Researcher: The target is UPF0102 protein DEQ75_02000 from Pseudomonadota: MTKSRKKAEWNGRMAEHLVALFYRIRGYRLLHRRYRCHGGEIDLIMTRRSTFAFIEVKWRARADTPLDAVLPGPRQRRRIRAAASHFLAGIGMMEPVCRFDIVILSGWLNWLIYADTD

The starting antibody Fv, numbered sequentially along each chain, is: VH: QVHLVQSGSELKKPGASVKVSCKASGYTITYGAIKWVRQAPGQGLEWMGWIFEAIEGTAYAQGFTGRFVFSLDTSVDTAFLEISSLKTEDTGIYYCATIPIDPDSDSDEDLEEREVWGRGTLVTVSS VL: QSVLTQPPSASGTPGQSVNISCSGSSSNIGAGDVYWYQQLPGTAPKLLIYRNNNRPSGVPDRFSGSKSDTSASLAISGLRSEDEADYYCATADKSLKAWLFGGGTKLTVL

Predicted starting complex, target first:
Amino acid sequence: MTKSRKKAEWNGRMAEHLVALFYRIRGYRLLHRRYRCHGGEIDLIMTRRSTFAFIEVKWRARADTPLDAVLPGPRQRRRIRAAASHFLAGIGMMEPVCRFDIVILSGWLNWLIYADTD
Amino acid sequence: QVHLVQSGSELKKPGASVKVSCKASGYTITYGAIKWVRQAPGQGLEWMGWIFEAIEGTAYAQGFTGRFVFSLDTSVDTAFLEISSLKTEDTGIYYCATIPIDPDSDSDEDLEEREVWGRGTLVTVSS
Amino acid sequence: QSVLTQPPSASGTPGQSVNISCSGSSSNIGAGDVYWYQQLPGTAPKLLIYRNNNRPSGVPDRFSGSKSDTSASLAISGLRSEDEADYYCATADKSLKAWLFGGGTKLTVL
Repeated sequence: MTKSRKKAEWNGRMAEHLVALFYRIRGYRLLHRRYRCHGGEIDLIMTRRSTFAFIEVKWRARADTPLDAVLPGPRQRRRIRAAASHFLAGIGMMEPVCRFDIVILSGWLNWLIYADTD
Repeated sequence: QVHLVQSGSELKKPGASVKVSCKASGYTITYGAIKWVRQAPGQGLEWMGWIFEAIEGTAYAQGFTGRFVFSLDTSVDTAFLEISSLKTEDTGIYYCATIPIDPDSDSDEDLEEREVWGRGTLVTVSS
Repeated sequence: QSVLTQPPSASGTPGQSVNISCSGSSSNIGAGDVYWYQQLPGTAPKLLIYRNNNRPSGVPDRFSGSKSDTSASLAISGLRSEDEADYYCATADKSLKAWLFGGGTKLTVL
């Protein structure tokens, strides 16, 4: 149990809170944080005008880390989609409008938002 | 402990209106679709639709798009089903059901395991 | 005329097994997950099986669900007198944009 690991986890939790606040300012309402199921997980599930945003939050602690090392790979993308499907089935949504967002924070003032449309 | 408490039995004449209530306790009604299900005497279950405050969404099954209105009063965590111009074929038990969402839950439990039904409200329409 | 077709009745003796079928189409069972509900006399329905083959906590393992193509089946092994109830399959239909219940099966334990 290292100080570096505890700091990284605290930063991750704070990043999620800040991203949720950012989406709230844009009119989204939080439905769930840290949704987990067998086969996947999602950091934030938010909704606006019947649109579901499934949001993955990434912290880029080192400024020289390449973005493609932080972006979710194919396995994590499948896990995000699996978790989204589980959530939507569980609340009985038949034809949801969905978006999958990846929010990357490089320090607390540097935000990149990617829409994962594929 | 999540509960849905439904209002008591109603006896009405054809042409009248009725408003059935479904009060949520143990969670905020905003965070869960309220589904309505009808069961005529001796008959099966019939999905009527849902209302879901968190997504500002409502849906009605075919056949329930006219005289049936879902509404919510979030200040008292209560869902309502209003049926206007009652007909004798509206006689039946009306259930509300939900799957509560807790945005801050750490539970591994599948959402479906949280499903809760009210005990039903009998509406009798008889001349 | 239910879109999801179930036999109207089924019967068995204590200790035996029974299967309750649910027939649908490519727009419902073929496209999504199947749910099963048990309704004891005079009570609200209770979720028995979700997403084809999952049992909620508290449902005995003698209840099991399966799905193949556009049909689903509820199996009850080790039949008991308390299993006497109505059983409903349910699923979403993408074409109708609606949730569907089957017509129900009245199970009698002889």

Where does it sit?

Modeller: It covers target strand residues around R29 to Y35, a helix around F87 to I91, and the following loop, including M93 and M94. All structures and binding effects here are computed rather than measured.

Researcher: The first step changes heavy A54->P and L111->I. Alanine grazes target R29, L31 and T47; leucine rests against target Y35, F87 and G90. How would you classify this variant?

Modeller: Strongly affinity-reducing, by prediction. No reliable pose emerges. Proline may distort CDR-H2, or isoleucine's branching may fit poorly.

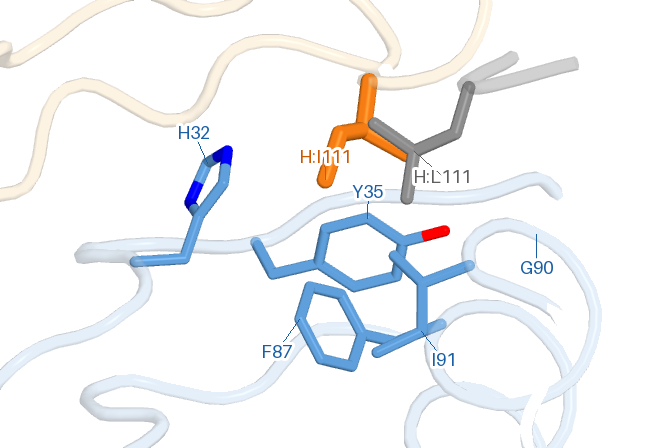
Heavy L111->I, old side chain gray and new orange, with target H32, Y35, F87, G90 and I91 in blue. Only one of the repeated predictions is pictured each time, with dashes for its possible hydrogen bonds; a bond that most other predictions lack is treated as absent in the text.

Researcher: Do heavy Y31->I and light A92->L weaken or strengthen binding? Tyrosine lies against target R29 and L31, alanine against target M94.

Modeller: They weaken predicted binding. The pose is uncertain; losing a flat ring or crowding the methionine could be responsible.

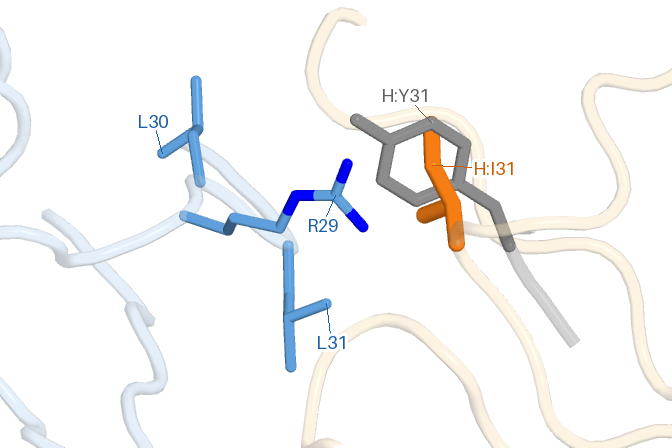
Heavy Y31->I beside target R29, L30 and L31.

Researcher: Is heavy Y31->R with P100->Y an upgrade? That is the same CDR-H1 tyrosine, plus a CDR-H3 proline without lasting target contact.

Modeller: No, a large predicted downgrade, with no dependable placement. Arginine might repel target R29, and the proline may shape its loop.

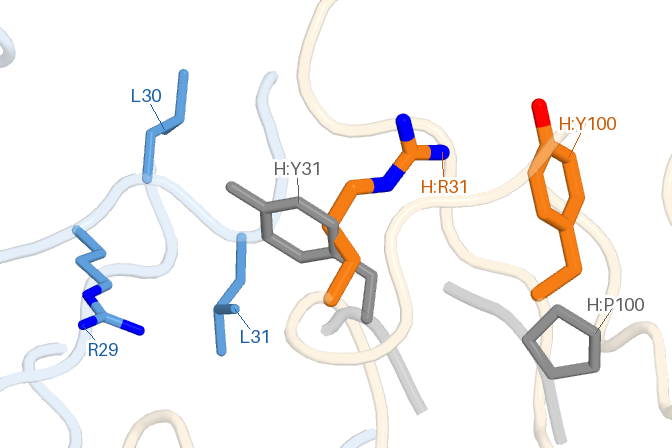
Heavy Y31->R and P100->Y with target R29, L30 and L31.

Researcher: What happens with heavy E53->D and I99->V? Glutamate makes a salt bridge and backbone hydrogen bond with target R29; isoleucine brushes target G90.

Modeller: Predicted affinity rises, making this the incumbent. Aspartate only grazes target R29, and valine skims target G90 and I91. These contacts don't explain the gain.

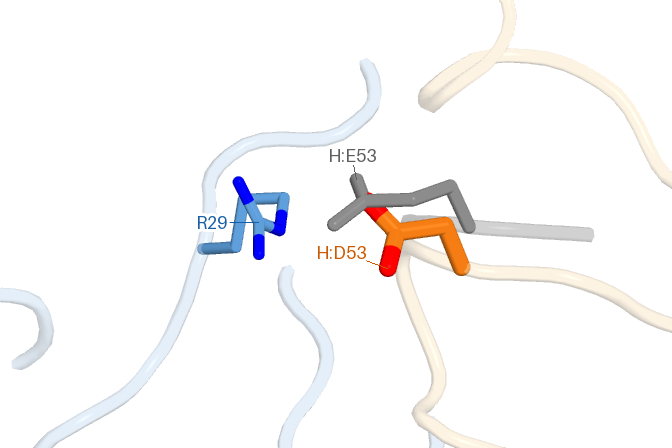
Heavy E53->D beside target R29.

Researcher: Tell me whether heavy Y31->R with V99->I affects binding. Tyrosine meets target R29 and L31; valine lightly touches the target helix.

Modeller: It seems to: modelled binding weakens sharply, and the pose is unresolved. Both variants with this arginine fare badly, consistent with repulsion from target R29, though neither isolates it.

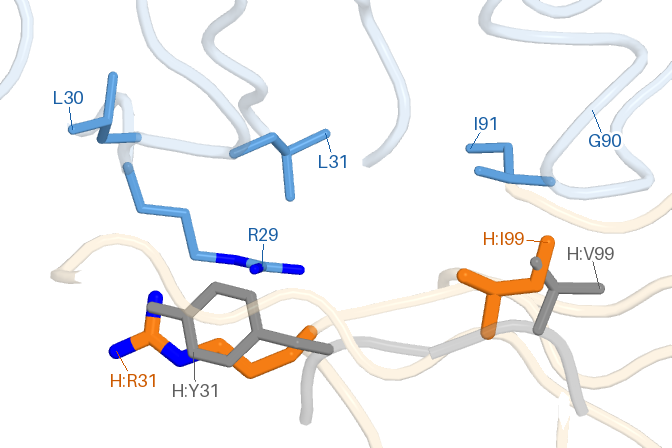
Heavy Y31->R and V99->I with target R29, L30, L31, G90 and I91.

Researcher: Identify the impact of heavy Y31->I, P103->S and D104->G. Tyrosine contacts target R29 and L31. Proline covers target L30 and L31 and pairs backbones with target R33, which aspartate salt-bridges.

Modeller: Predicted binding strength decreases greatly. No pose is trustworthy, but glycine cannot keep that salt bridge, and CDR-H3 probably loosens.

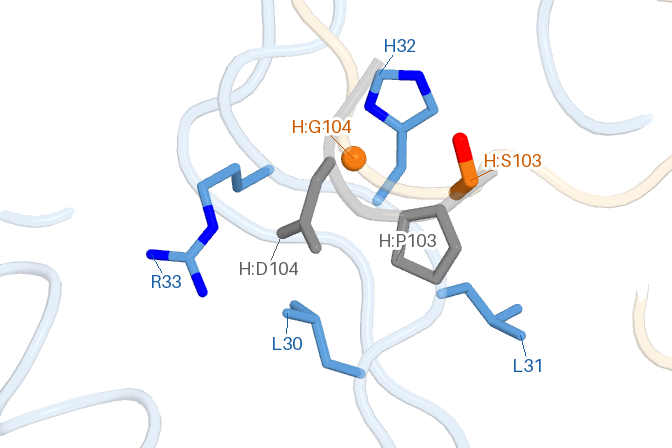
Heavy P103->S and D104->G, overlaid on the earlier pose, with target L30, L31, H32 and R33.

Researcher: Classify heavy I101->L and E112->L with light A98->P. The old residues touch target I91, G90 and, faintly, M94, respectively.

Modeller: Strongly affinity-reducing in the model, leaving the placement unclear. Altered packing against the helix or proline strain in CDR-L3 could contribute.

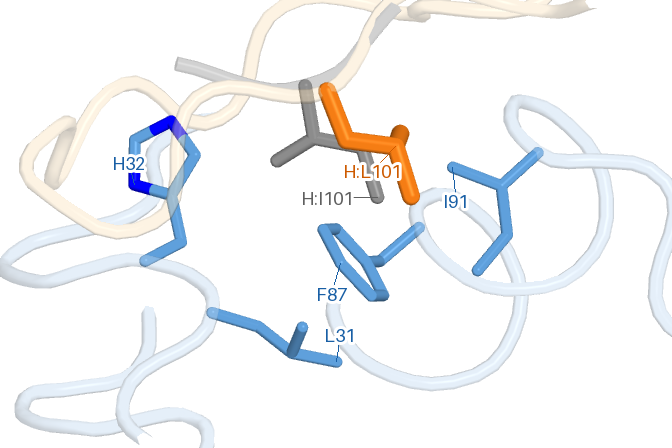
Heavy I101->L, overlaid on the earlier pose, with target L31, H32, F87 and I91.

Researcher: Do heavy E56->D, D106->R and D108->F weaken or strengthen binding? Glutamate brushes target R49 and S50; neither original aspartate makes steady contact.

Modeller: They strengthen predicted binding, and all three join the incumbent. Heavy F108 settles against target R36 and C37, plausibly helping by burying more surface. Heavy D56 grazes target S50, while heavy R106 approaches the like-charged target R34, hardly an obvious benefit.

Elsewhere, backbone hydrogen bonds form between heavy D53 and target R29, and from heavy D102 and P103 to target H32. Heavy P103 loses its packing with target L30, and light R51 loses its hold on target H86. No single change can take the credit.

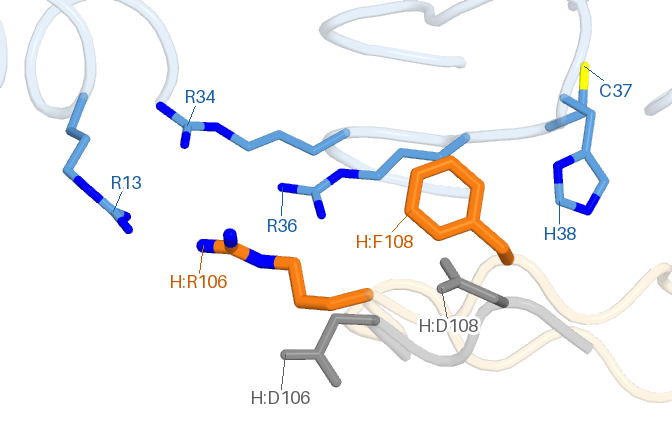
Heavy D108->F and D106->R with target R13, R34, R36, C37 and H38.

Researcher: Is heavy R106->D and D110->L with light A98->D an upgrade? Arginine sits near target R34, aspartate lacks a steady partner, and alanine skims target M94.

Modeller: No, a steep predicted downgrade, despite removing the like-charge pairing. Without a credible pose, the cause is uncertain; charge beside the methionine may be costly.

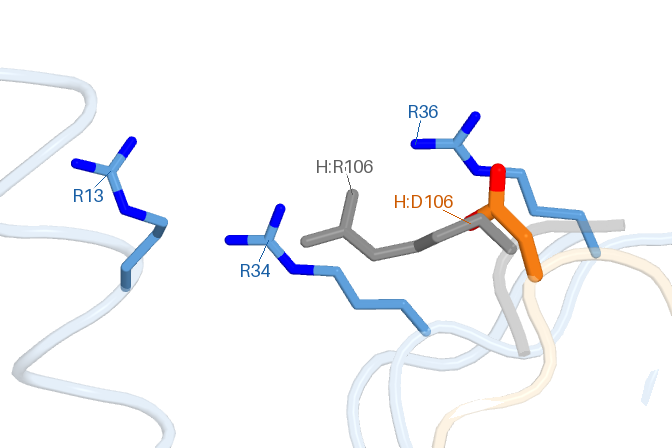
Heavy R106->D with target R13, R34 and R36.

Researcher: What happens with heavy W50->F, D102->N and P103->N? Tryptophan presses on target M93, and aspartate hydrogen-bonds to target H32. Proline covers target L31 and hydrogen-bonds to target H32 and R33.

Modeller: Computed affinity falls sharply. Heavy F50 and N102 preserve their predecessors' contacts, but heavy N103 merely leans on target H32, losing the proline's interactions. That suggests the ring holds the backbone in position to meet the strand, although the other changes may contribute.

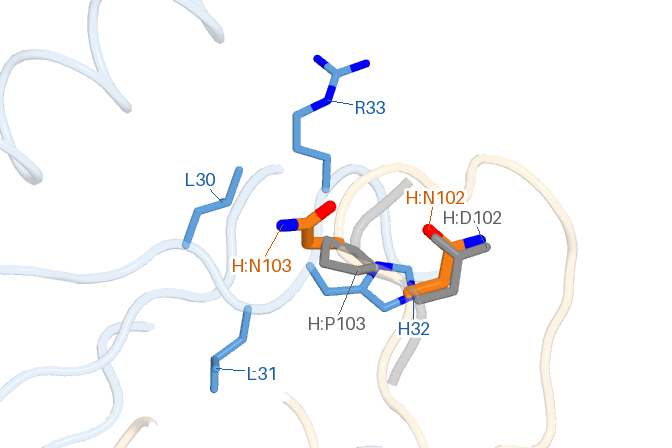
Heavy P103->N and D102->N with target L30, L31, H32 and R33.

Researcher: Tell me whether heavy D56->E, P103->L and D110->A affect binding. The first grazes target S50, the second grips that strand, and the third has no stable contact.

Modeller: They seem to: predicted binding is far weaker, with no settled pose. Leucine is hydrophobic too, so proline's rigidity may be what is missing.

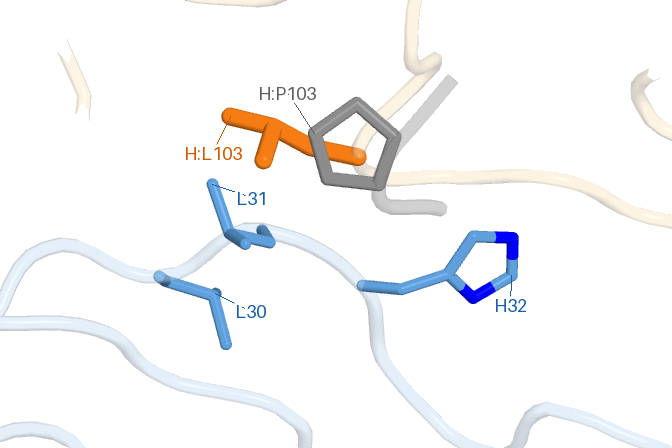
Heavy P103->L with target L30, L31 and H32.

Researcher: Identify the impact of heavy S105->Y and light K97->F. Serine brushes target H32, R33 and R34; lysine lies against target E95.

Modeller: Expected binding strength decreases greatly. The new contacts are uncertain. Tyrosine could crowd the strand, and phenylalanine removes a positive charge beside the glutamate.

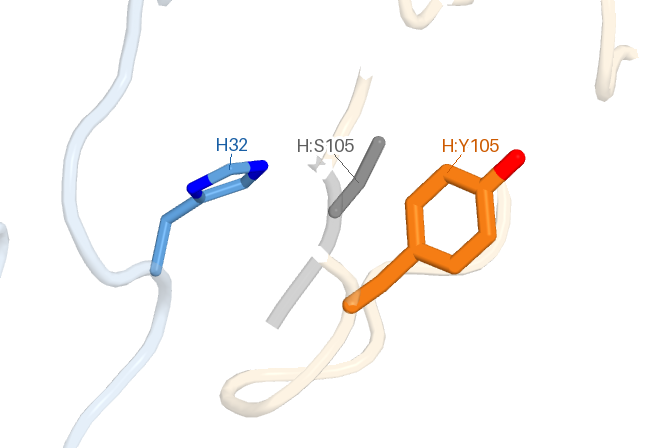
Heavy S105->Y beside target H32.

Researcher: Classify heavy I101->M and F108->T with light K94->Y. Isoleucine contacts target F87 and I91, phenylalanine covers target R36 and C37, and lysine just reaches target E95.

Modeller: Strongly affinity-reducing, by prediction, without a convincing pose. Threonine offers less packing surface, and methionine, like leucine earlier, may miss isoleucine's fit.

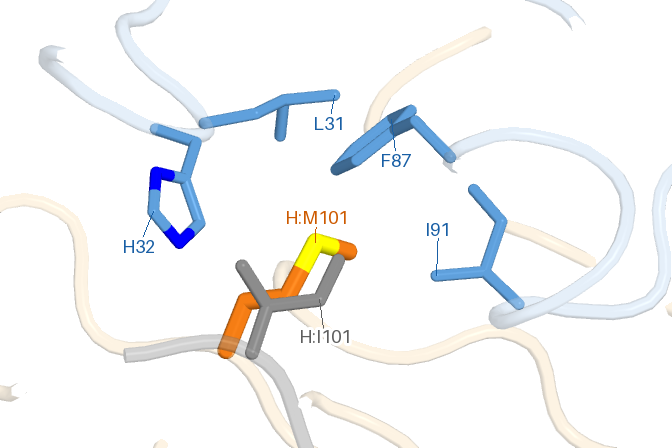
Heavy I101->M with target L31, H32, F87 and I91.

Researcher: Do heavy A54->L and F108->P with light K94->R weaken or strengthen binding? Alanine grazes target R29, L31 and T47; phenylalanine covers target R36 and C37; lysine brushes target E95.

Modeller: They weaken modelled binding. Heavy L54 packs against all three neighbours and makes a backbone hydrogen bond with target R29, while light R94 rests on target E95. But heavy P108 has no lasting contact.

Packing also grows at target L30, H86 and G90, while heavy Y31 loses target L31, heavy I101 loses target F87, and heavy I55 loses its backbone pairing with target S50. The losses apparently outweigh the gains.

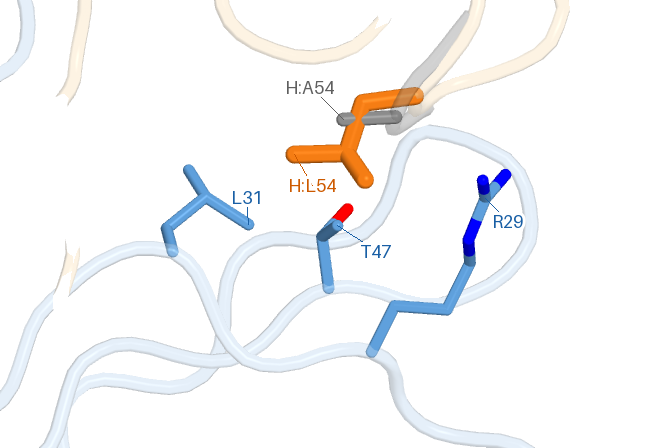
Heavy A54->L with target R29, L31 and T47.

Researcher: Which design is best overall?

Modeller: The incumbent carrying heavy E53->D, E56->D, I99->V, D106->R and D108->F: VH: QVHLVQSGSELKKPGASVKVSCKASGYTITYGAIKWVRQAPGQGLEWMGWIFDAIDGTAYAQGFTGRFVFSLDTSVDTAFLEISSLKTEDTGIYYCATVPIDPDSRSFEDLEEREVWGRGTLVTVSS VL: QSVLTQPPSASGTPGQSVNISCSGSSSNIGAGDVYWYQQLPGTAPKLLIYRNNNRPSGVPDRFSGSKSDTSASLAISGLRSEDEADYYCATADKSLKAWLFGGGTKLTVL

Its predicted binding is far better than the starting design's, with moderate confidence in the interface.

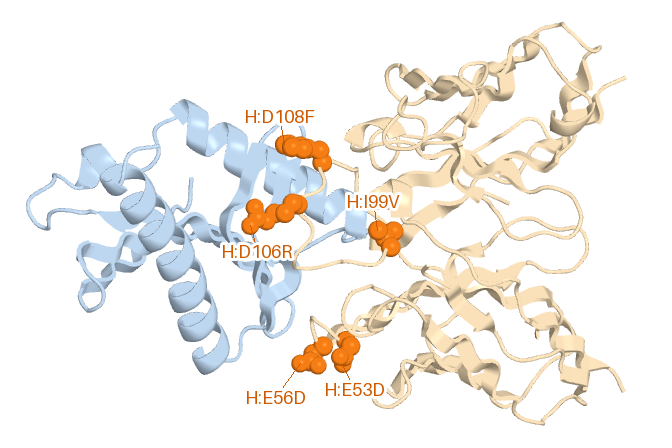
The final complex, target pale blue and binder pale orange, with changed side chains as orange spheres.

Researcher: What does this target want from a binder?

Modeller: Along the target strands, the predictions favor aromatic heavy Y31 against L31, rigid heavy P103 pairing backbones with R33, and aromatic heavy F108 over R36 and C37. Acidic heavy D53 and D104 salt-bridge target R29 and R33.

They also favor branched hydrophobic residues: heavy I101 and L111 on the target helix, and heavy I55 against target T47 and F52. Aromatic heavy W47, W50 and F52 and small light A92 cover target M93 and M94, with positive light K97 beside target E95.

They argue against replacing heavy Y31, I101, P103 or F108, or adding bulk or charge near target M94. Every step combines changes, so these individual preferences remain inferences.